# A minibinder against a Barnase-EndoU-ColicinE5/D-RelE-like nuclease

The target was a Phage-Barnase-EndoU-ColicinE5/D-RelE like nuclease 2 domain-containing protein, or possibly one domain of it. The site combined a largely hydrophobic face of strands, an aromatic loop and flanking helices bearing charged side chains.

Target sequence: MPTPVIFVAKSKFGKKIRLTKNIWFHKILKSHPELGAREEYVEQVKKTLEDPDYIVSGWFGEYLALRFCEIAPRRPKYLCVVYRELNDEGFIITAFFISNLRKLLRRGVLWRKR

Starting minibinder, 92 residues: SEEEKAFIRKAAKVLIKIMKKYDFDPEKIREQILKIGLTDRKLYEAVRDMFLSKYYAAMGDSDGDDKALAKSALDFLKEDLKEQGLWSEDLQ

Backbone model:
């Protein structure tokens, strides 16, 4: 049986990034259960991949897409989506809310929305 | 499978040794993980992904500096291994 796909997003670098139900429920929500509090957060993950404010490189070549999320729990925060691109497509490693971007942006911004 | 579990434990033992030896300094941890890739690509990928998974889990949880986040990543790794029935004191 094929793994159910929640969405496919096109990254700023032109790759198709899939989010599967297995990754969402068994990886992302396990580590970051607050993302399960509202159904709208899945769409916010997709928007972060497709329309980020920043993209930063991670420690081992993964990408961190960052987008300000007005509907984050308790108060507005950035949503960070961590993903890796493989040749012709990519996959999400994890996602989480974060308030302070300083240490991420200090390493250099690969892409910035004006 | 038992082979997969043994491999996960091997990767965890390597990562924990690196984190403790280099006093949870993420730049030094990164360098040591990369060196594994010179000789054992499969082990490198497992140790890398294990570290990143827990490091980013810790980052979403707190604003701590990079060293504090690496220390928290070890705590998350221990808890994850305990939940899977893979933790033992010889890993640390």
């Amino acid at each position: 049986m094929p793994t159910p796909v929640i969405f496919v997003a096109k990254s700023k670098f032109g790759k198709k990034i899939r989010l599967t139900k297995n990754i969402w429920f068994h990886k992302i929500l396990k580590s970051h259960p607050e993302l399960g509090a509202r159904e709208e957060y899945v769409e916010q993950v997709k928007k972060t991949l497709e329309d980020p404010d920043y993209i930063v490189s991670g420690w081992f070549g993964e990408y961190l897409a960052l987008r300000f999320c007005e509907i984050a729990p308790r108060r507005p925060k950035y949503l960070c989506v961590v993903y890796r691109e493989l040749n012709d497509e990519g996959f999400i490693i994890t996602a989480f809310f974060i308030s302070n971007l300083r240490k991420l942006l200090r390493r250099g911004v690969l892409w910035r929305k004006r | 499978s038992e082979e997969e579990k043994a491999f996960i434990r091997k990767a965890a033992k390597v990562l924990i040794k690196i984190m403790k030896k280099y006093d949870f300094d993420p730049e030094k941890i990164r360098e040591q993980i990369l060196k594994i890739g010179l000789t054992d690509r499969k082990l490198y990928e497992a140790v890398r992904d294990m570290f990143l998974s827990k490091y980013y889990a810790a980052m979403g949880d707190s604003d701590g500096d990079d060293k504090a986040l690496a220390k928290s990543a070890l705590d998350f790794l221990k808890e994850d291994l305990k939940e899977q029935g893979l933790w033992s004191e010889d890993l640390q």

All structures and outcomes described here came from model predictions, not from experiments.

At the start, binder helices 2 and 3 met the target's loop at Trp59 and Phe60, and helix 3 continued across the strands. Each mutant was made from the best design so far and compared with it.

## Helices 2 and 3 at the strands and aromatic loop

The verdict on Tyr44Asp/Tyr56Val was that it seemed to hurt predicted binding, so the starting design stayed. Binder Tyr44 had rested against target Phe60, whereas aspartate found no lasting partner. Binder Tyr56 had hydrogen-bonded to target Glu62 and touched Leu64, Val82, Thr94 and Phe96; valine kept only Phe96, and the binder shifted on the target. Losing two large rings probably left hydrophobic surface uncovered, though the cost could not be divided between them.

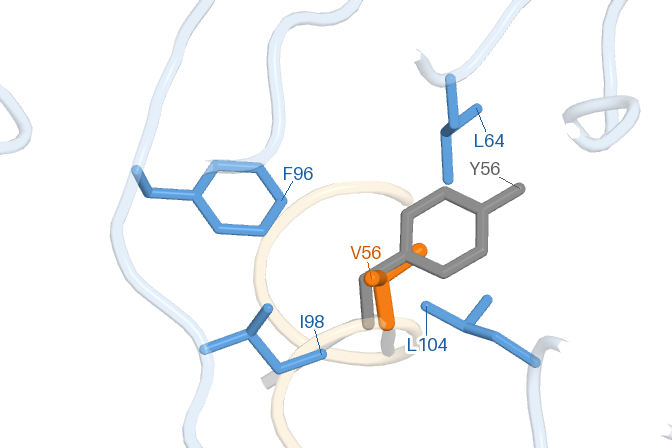
Tyr56Val near target Leu64, Phe96, Ile98 and Leu104, with the old binder laid onto the new pose, the old side chain gray, the new one orange and target residues blue. Throughout, dashed lines are the polar contacts of just the one model drawn; the text counts only contacts that most of the models share.

With Arg48Lys/Glu83Arg swapped in, the mutant was predicted to bind much like the starting design, and it was set aside. Lysine at binder position 48 behaved as arginine had, lying against target Phe60 with its positive charge close to target Arg84. On binder helix 4, Glu83Arg gave up only a glancing contact with target Lys30.

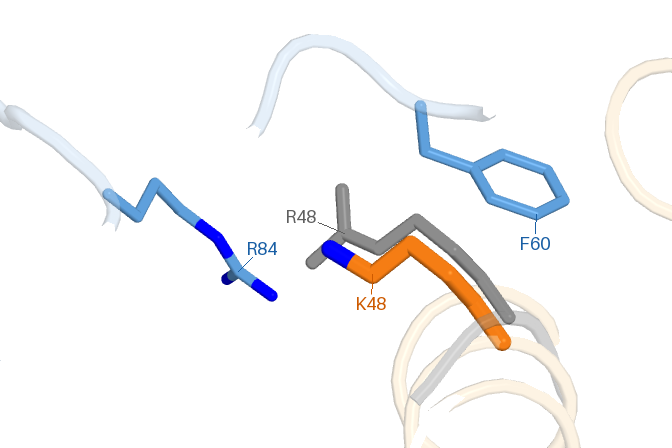
Arg48Lys beside target Phe60 and Arg84.

What Tyr55Leu did to predicted binding was strengthen it, making this the best design so far. Both side chains reached from helix 3 to target Trp59, while farther along, binder Asp61 gained hydrogen bonds to target Ser99, including its backbone. The smaller leucine may have fitted the tryptophan ring more comfortably and let the helix settle.

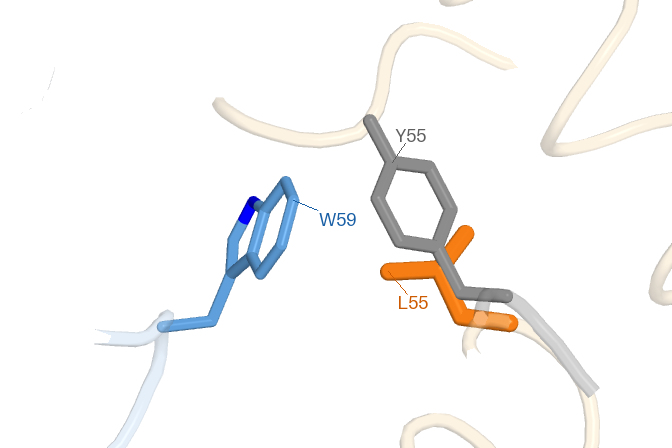
Tyr55Leu beside target Trp59.

When the binder took on Pro26Val, the computed result was an improvement in binding, and the mutation was carried forward. Proline in helix 2 had only grazed target Trp59, whereas valine sat against it. A branched hydrophobic side chain plausibly covered more of the ring already contacted by binder Leu55.

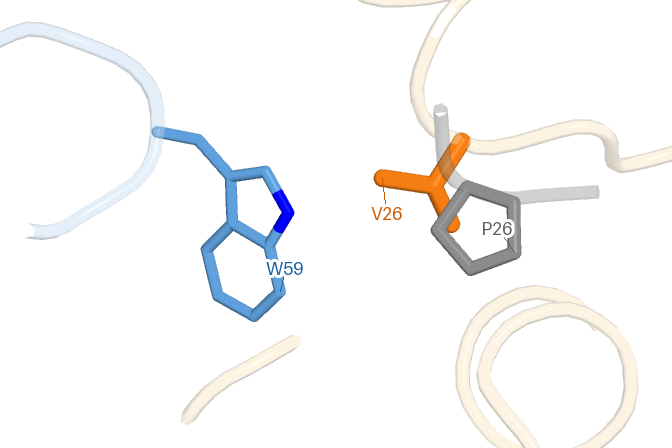
Pro26Val next to target Trp59.

## The polar rim and outer surface

For the Asp61Lys/Ser72Leu mutant, predicted affinity improved, and both mutations were kept. Binder Asp61 had formed a salt bridge with target Lys77 and hydrogen bonds with Ser99; lysine paired instead with target Glu34. The backbone of binder Tyr56 also lost a hydrogen bond to target His32. Position 72, on helix 4, had no steady target contact in either form. The new charge pair was a plausible cause, but leucine might also have helped the binder's own fold, and neither was tested alone.

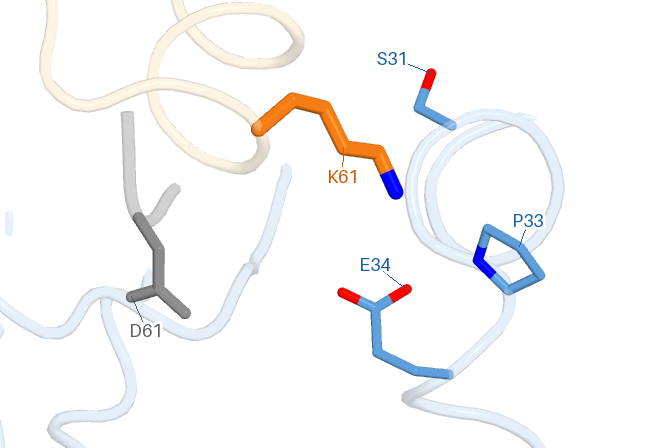
Asp61Lys near target Ser31, Pro33 and Glu34, with the old binder laid onto the new pose.

Checked in silico, Leu38Glu looked like a wash and was not kept. Neither side chain at this helix 2 position engaged the target, which probably explained why a charge could replace a hydrophobic group.

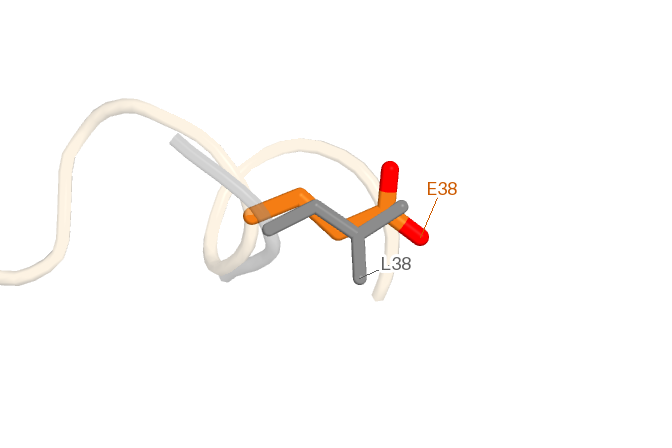
Leu38Glu, with no target residue near enough to draw.

The note on Ala57Arg was that it seemed not to matter for predicted binding, so alanine stayed. The longer side chain on helix 3 turned a faint touch on target Ser31 and His32 into fuller contact, but binder Asp80 lost its salt bridge to target Lys30. The gain and loss may have cancelled.

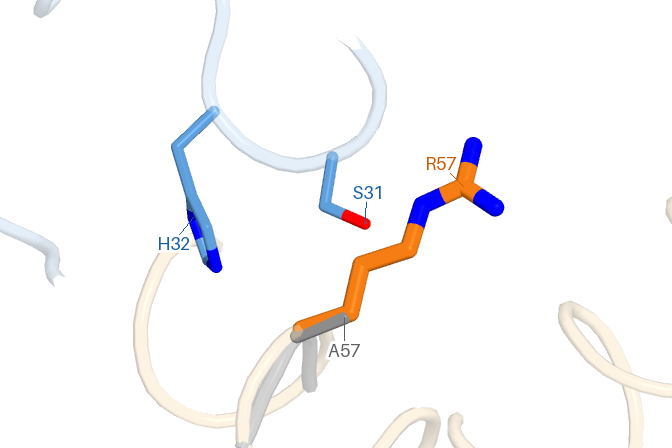
Ala57Arg beside target Ser31 and His32.

Swapping in Gly64Arg left a weaker binder in the model, and the mutation was dropped. This binder loop residue hydrogen-bonded through its backbone to target Lys103 both before and after, so the contacts did not explain the decline. Glycine allows backbone angles that other residues resist, and the loop may have needed that freedom.

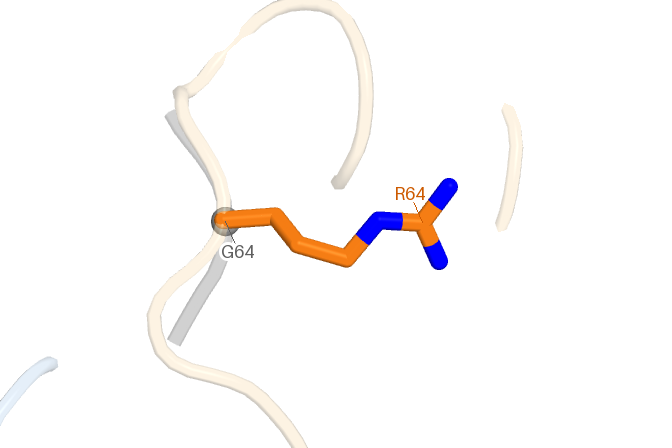
Gly64Arg, with the old binder laid onto the new pose and no target residue close enough to show.

What Lys20Ile did to computed binding was leave it as it was, and lysine was retained. This helix 1 position made no sustained contact with the target, whether charged or hydrophobic.

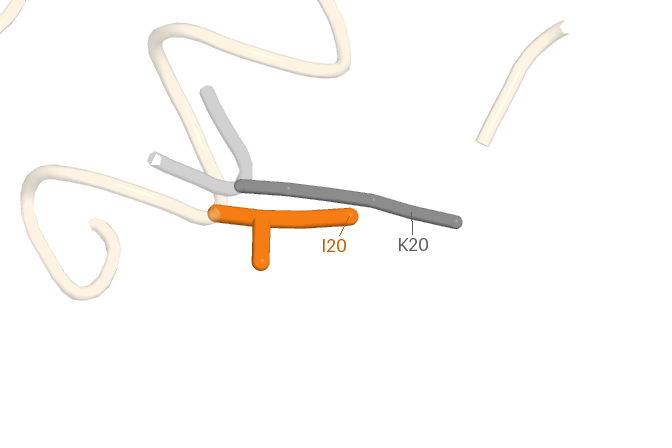
Lys20Ile, with no target residue within drawing range.

## Helix 3 over the strands, and outlying positions

Once the binder took on Gly60Leu, the predicted result was a large loss of binding, and the mutant was discarded. Glycine in helix 3 had just brushed target His32, Phe96 and Phe97. Leucine pressed against target Phe96 and Ile98, and binder Arg48 gained contact with target Arg84. However, binder Tyr56 lost packing against target Glu62 and Thr94, as did binder Arg30 against target Trp59. The added bulk probably levered the helix out of its close fit.

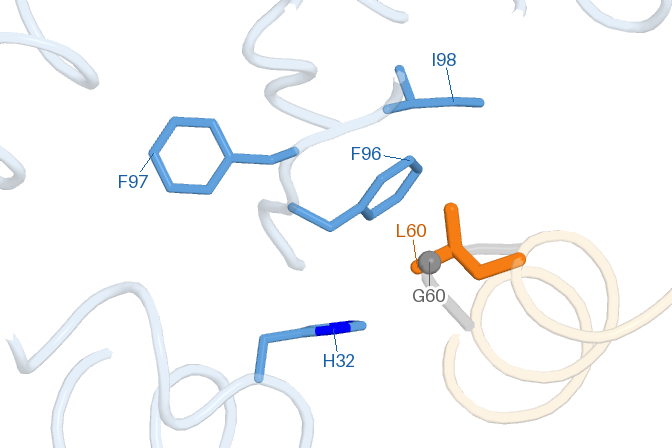
Gly60Leu among target His32, Phe96, Phe97 and Ile98.

For Gly37Ala/Gly60Ala, modelled affinity held steady, and neither mutation was adopted. Position 37 in helix 2 stayed out of the interface. Binder Ala60 met target Phe96, while binder Asp49 lost its salt bridge to target Arg84. There was apparently room for a methyl group at position 60, though the pair brought no net benefit.

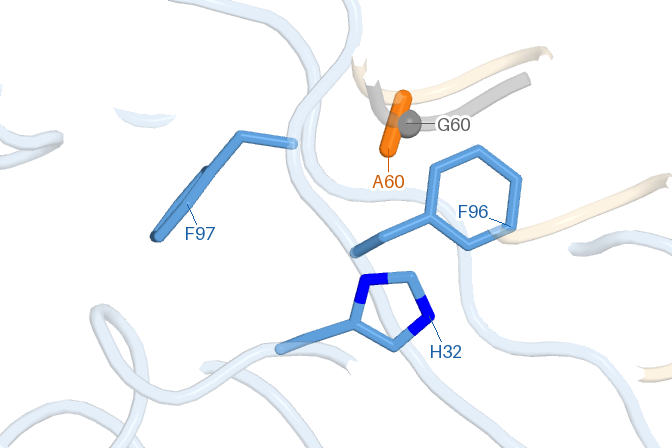
Gly60Ala near target His32, Phe96 and Phe97.

On a computational check, Tyr56Leu looked like a downgrade, so tyrosine stayed. Leucine still reached target Trp59, Val82, Thr94 and Phe96, but lost Leu64 and Glu62, including the hydrogen bond to the latter. Binder Val26 also came off target Trp59. Hydrophobicity alone seemed insufficient where tyrosine offered both a long ring and a hydroxyl for the acid.

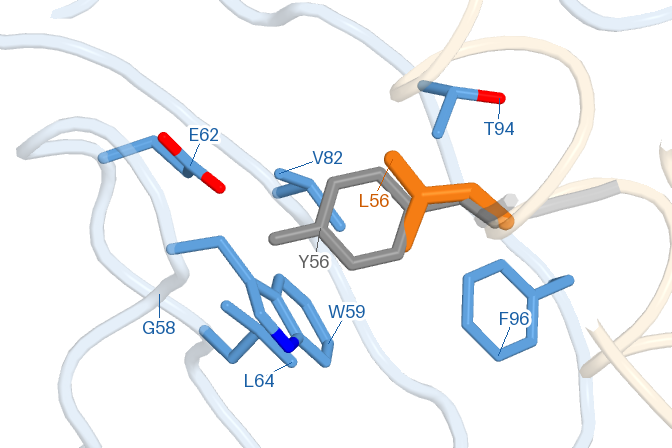
Tyr56Leu among target Trp59, Glu62, Leu64, Val82, Thr94 and Phe96.

The comment on Asp75Glu/Trp87Tyr was that it seemed to make no difference to predicted binding, and it went no further. Binder position 75 on helix 4 remained acidic and loop position 87 remained aromatic, and neither had a stable partner on the target before or after.

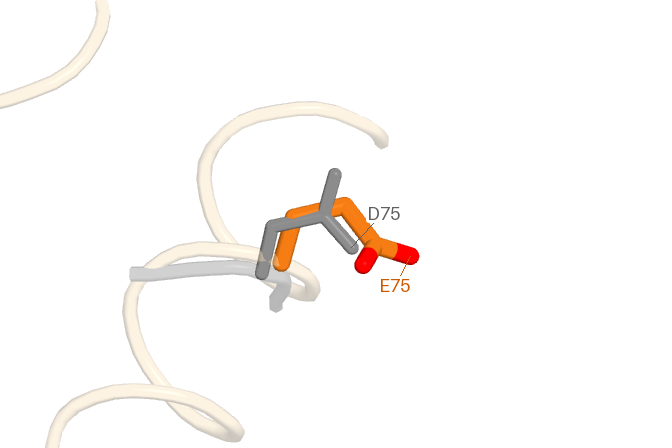
Asp75Glu, with no target residue close enough to appear.

## Around target Phe60 and beyond

With Leu52Phe swapped in, the binder ended up far weaker by prediction, and leucine was kept. From helix 3, Leu52 had touched target Trp59, Phe60 and Glu62 together. Phenylalanine held on to Phe60 and reached target Ile93, but lost the other two. The larger, rigid ring probably could not occupy leucine's space and turned elsewhere.

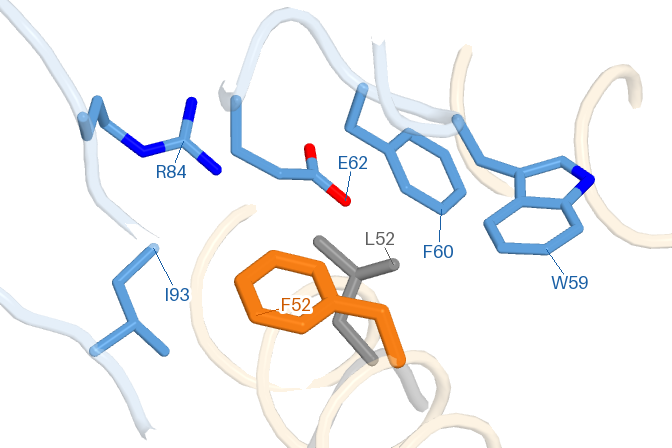
Leu52Phe with target Trp59, Phe60, Glu62, Arg84 and Ile93.

What Ile33Gln did to modelled binding was weaken it, and it was rejected. Both residues at this helix 2 position lay against target Phe60, so no lost partner accounted for the result. A polar amide was presumably a poorer neighbour for the phenyl ring than isoleucine's hydrocarbon.

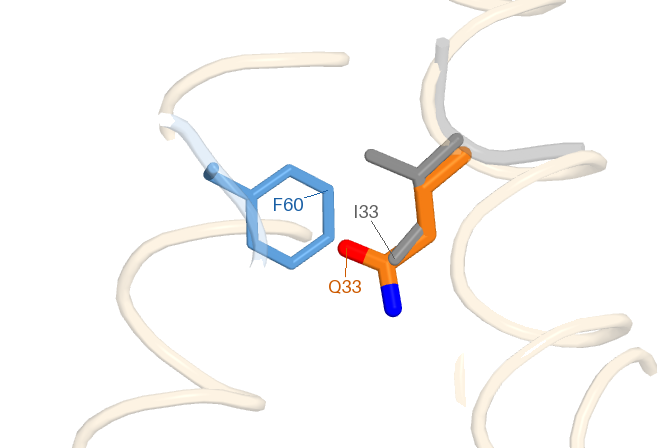
Ile33Gln beside target Phe60.

With the binder taking on Arg48Glu/Gly60Glu, the expected result was a loss of binding, and the pair was left behind. Binder Glu48 kept contact with target Phe60 and replaced a like-charge encounter with a salt bridge to target Arg84. Binder Glu60 hydrogen-bonded to target His32 and touched Phe96, but sat near the negative target Glu34. Meanwhile, binder Asp49 switched its salt bridge from target Arg84 to Lys27, and binder Asp80 lost target Lys30. Crowding and repulsion at position 60 may have outweighed the new bonds, though neither mutation was isolated.

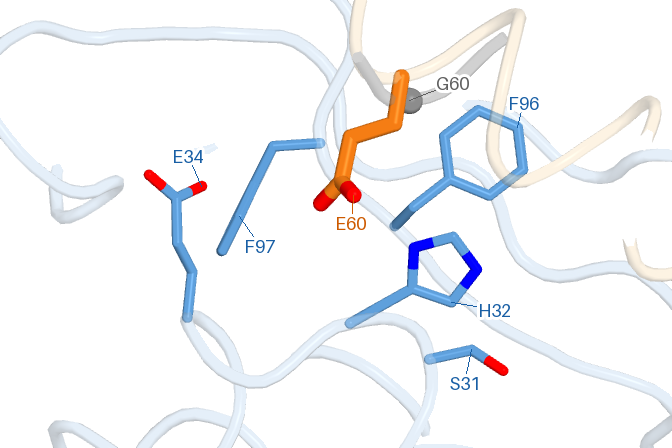
Gly60Glu near target Ser31, His32, Glu34, Phe96 and Phe97.

For the Tyr44Leu mutant, predicted affinity declined sharply, and the best design so far was unchanged. Tyrosine on helix 3 had leaned on target Phe60. With leucine, the binder could not be placed reliably on the target, so no new contacts could be read. A broad aromatic face may have been needed here.

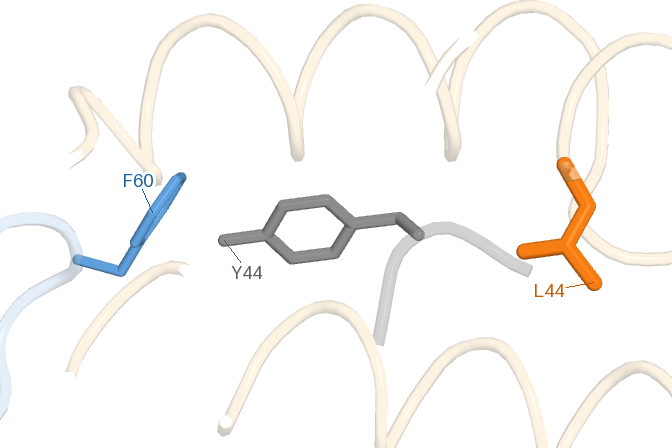
Tyr44Leu near target Phe60, with the mutant laid onto the earlier design's pose.

Evaluated in silico, Tyr44Phe/Gln84Lys looked about even and was not carried forward. Phenylalanine preserved the contact with target Phe60, and binder Lys84 on helix 4 only skimmed target Lys30, where glutamine had made no regular contact. Set beside the leucine result, this suggested that the ring at position 44 mattered more than its hydroxyl.

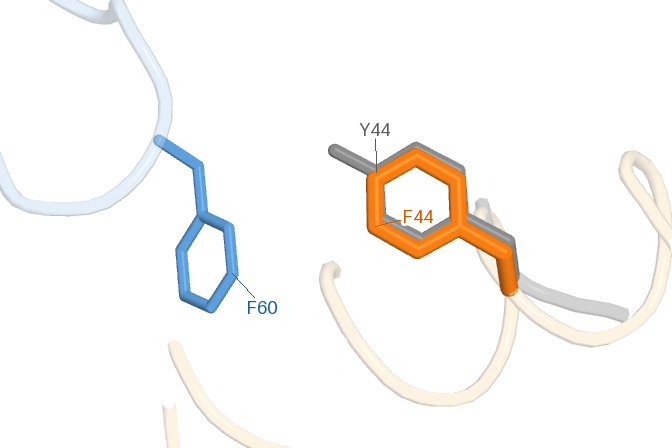
Tyr44Phe beside target Phe60.

## The whole interface

The best design overall carried Pro26Val/Tyr55Leu/Asp61Lys/Ser72Leu. It was predicted to bind far better than the start, and its interface was modelled with confidence.

Final sequence: SEEEKAFIRKAAKVLIKIMKKYDFDVEKIREQILKIGLTDRKLYEAVRDMFLSKLYAAMGKSDGDDKALAKLALDFLKEDLKEQGLWSEDLQ

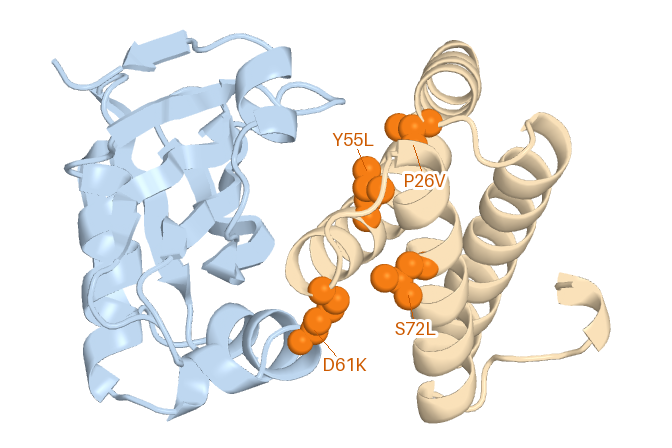
The final complex, with the target pale blue, the binder pale orange and side chains that differ from the start as orange spheres.

The predictions favored a close hydrophobic fit around the target's aromatic loop. Target Trp59 was best served by valine at binder position 26 and leucine at 55, and target Phe60 by isoleucine at 33 and tyrosine or phenylalanine at 44. Binder Leu52 spanned both rings, as did Arg30, which also hydrogen-bonded to the loop's backbone. Over the strands, the predictions preferred tyrosine at 56, reaching target Glu62, and glycine or alanine at 60.

At the rim, the favored design paired binder Lys61 with target Glu34, binder Asp49 with target Arg84, and binder Asp80 and Glu83 with target Lys30, although no single salt bridge was shown to be essential. The predictions argued against bulk at binder position 60, phenylalanine at 52, a polar residue at 33, loss of the ring at 44 or 56, and arginine in place of the loop's Gly64. Mutants that changed only positions away from the interface left predicted binding about the same.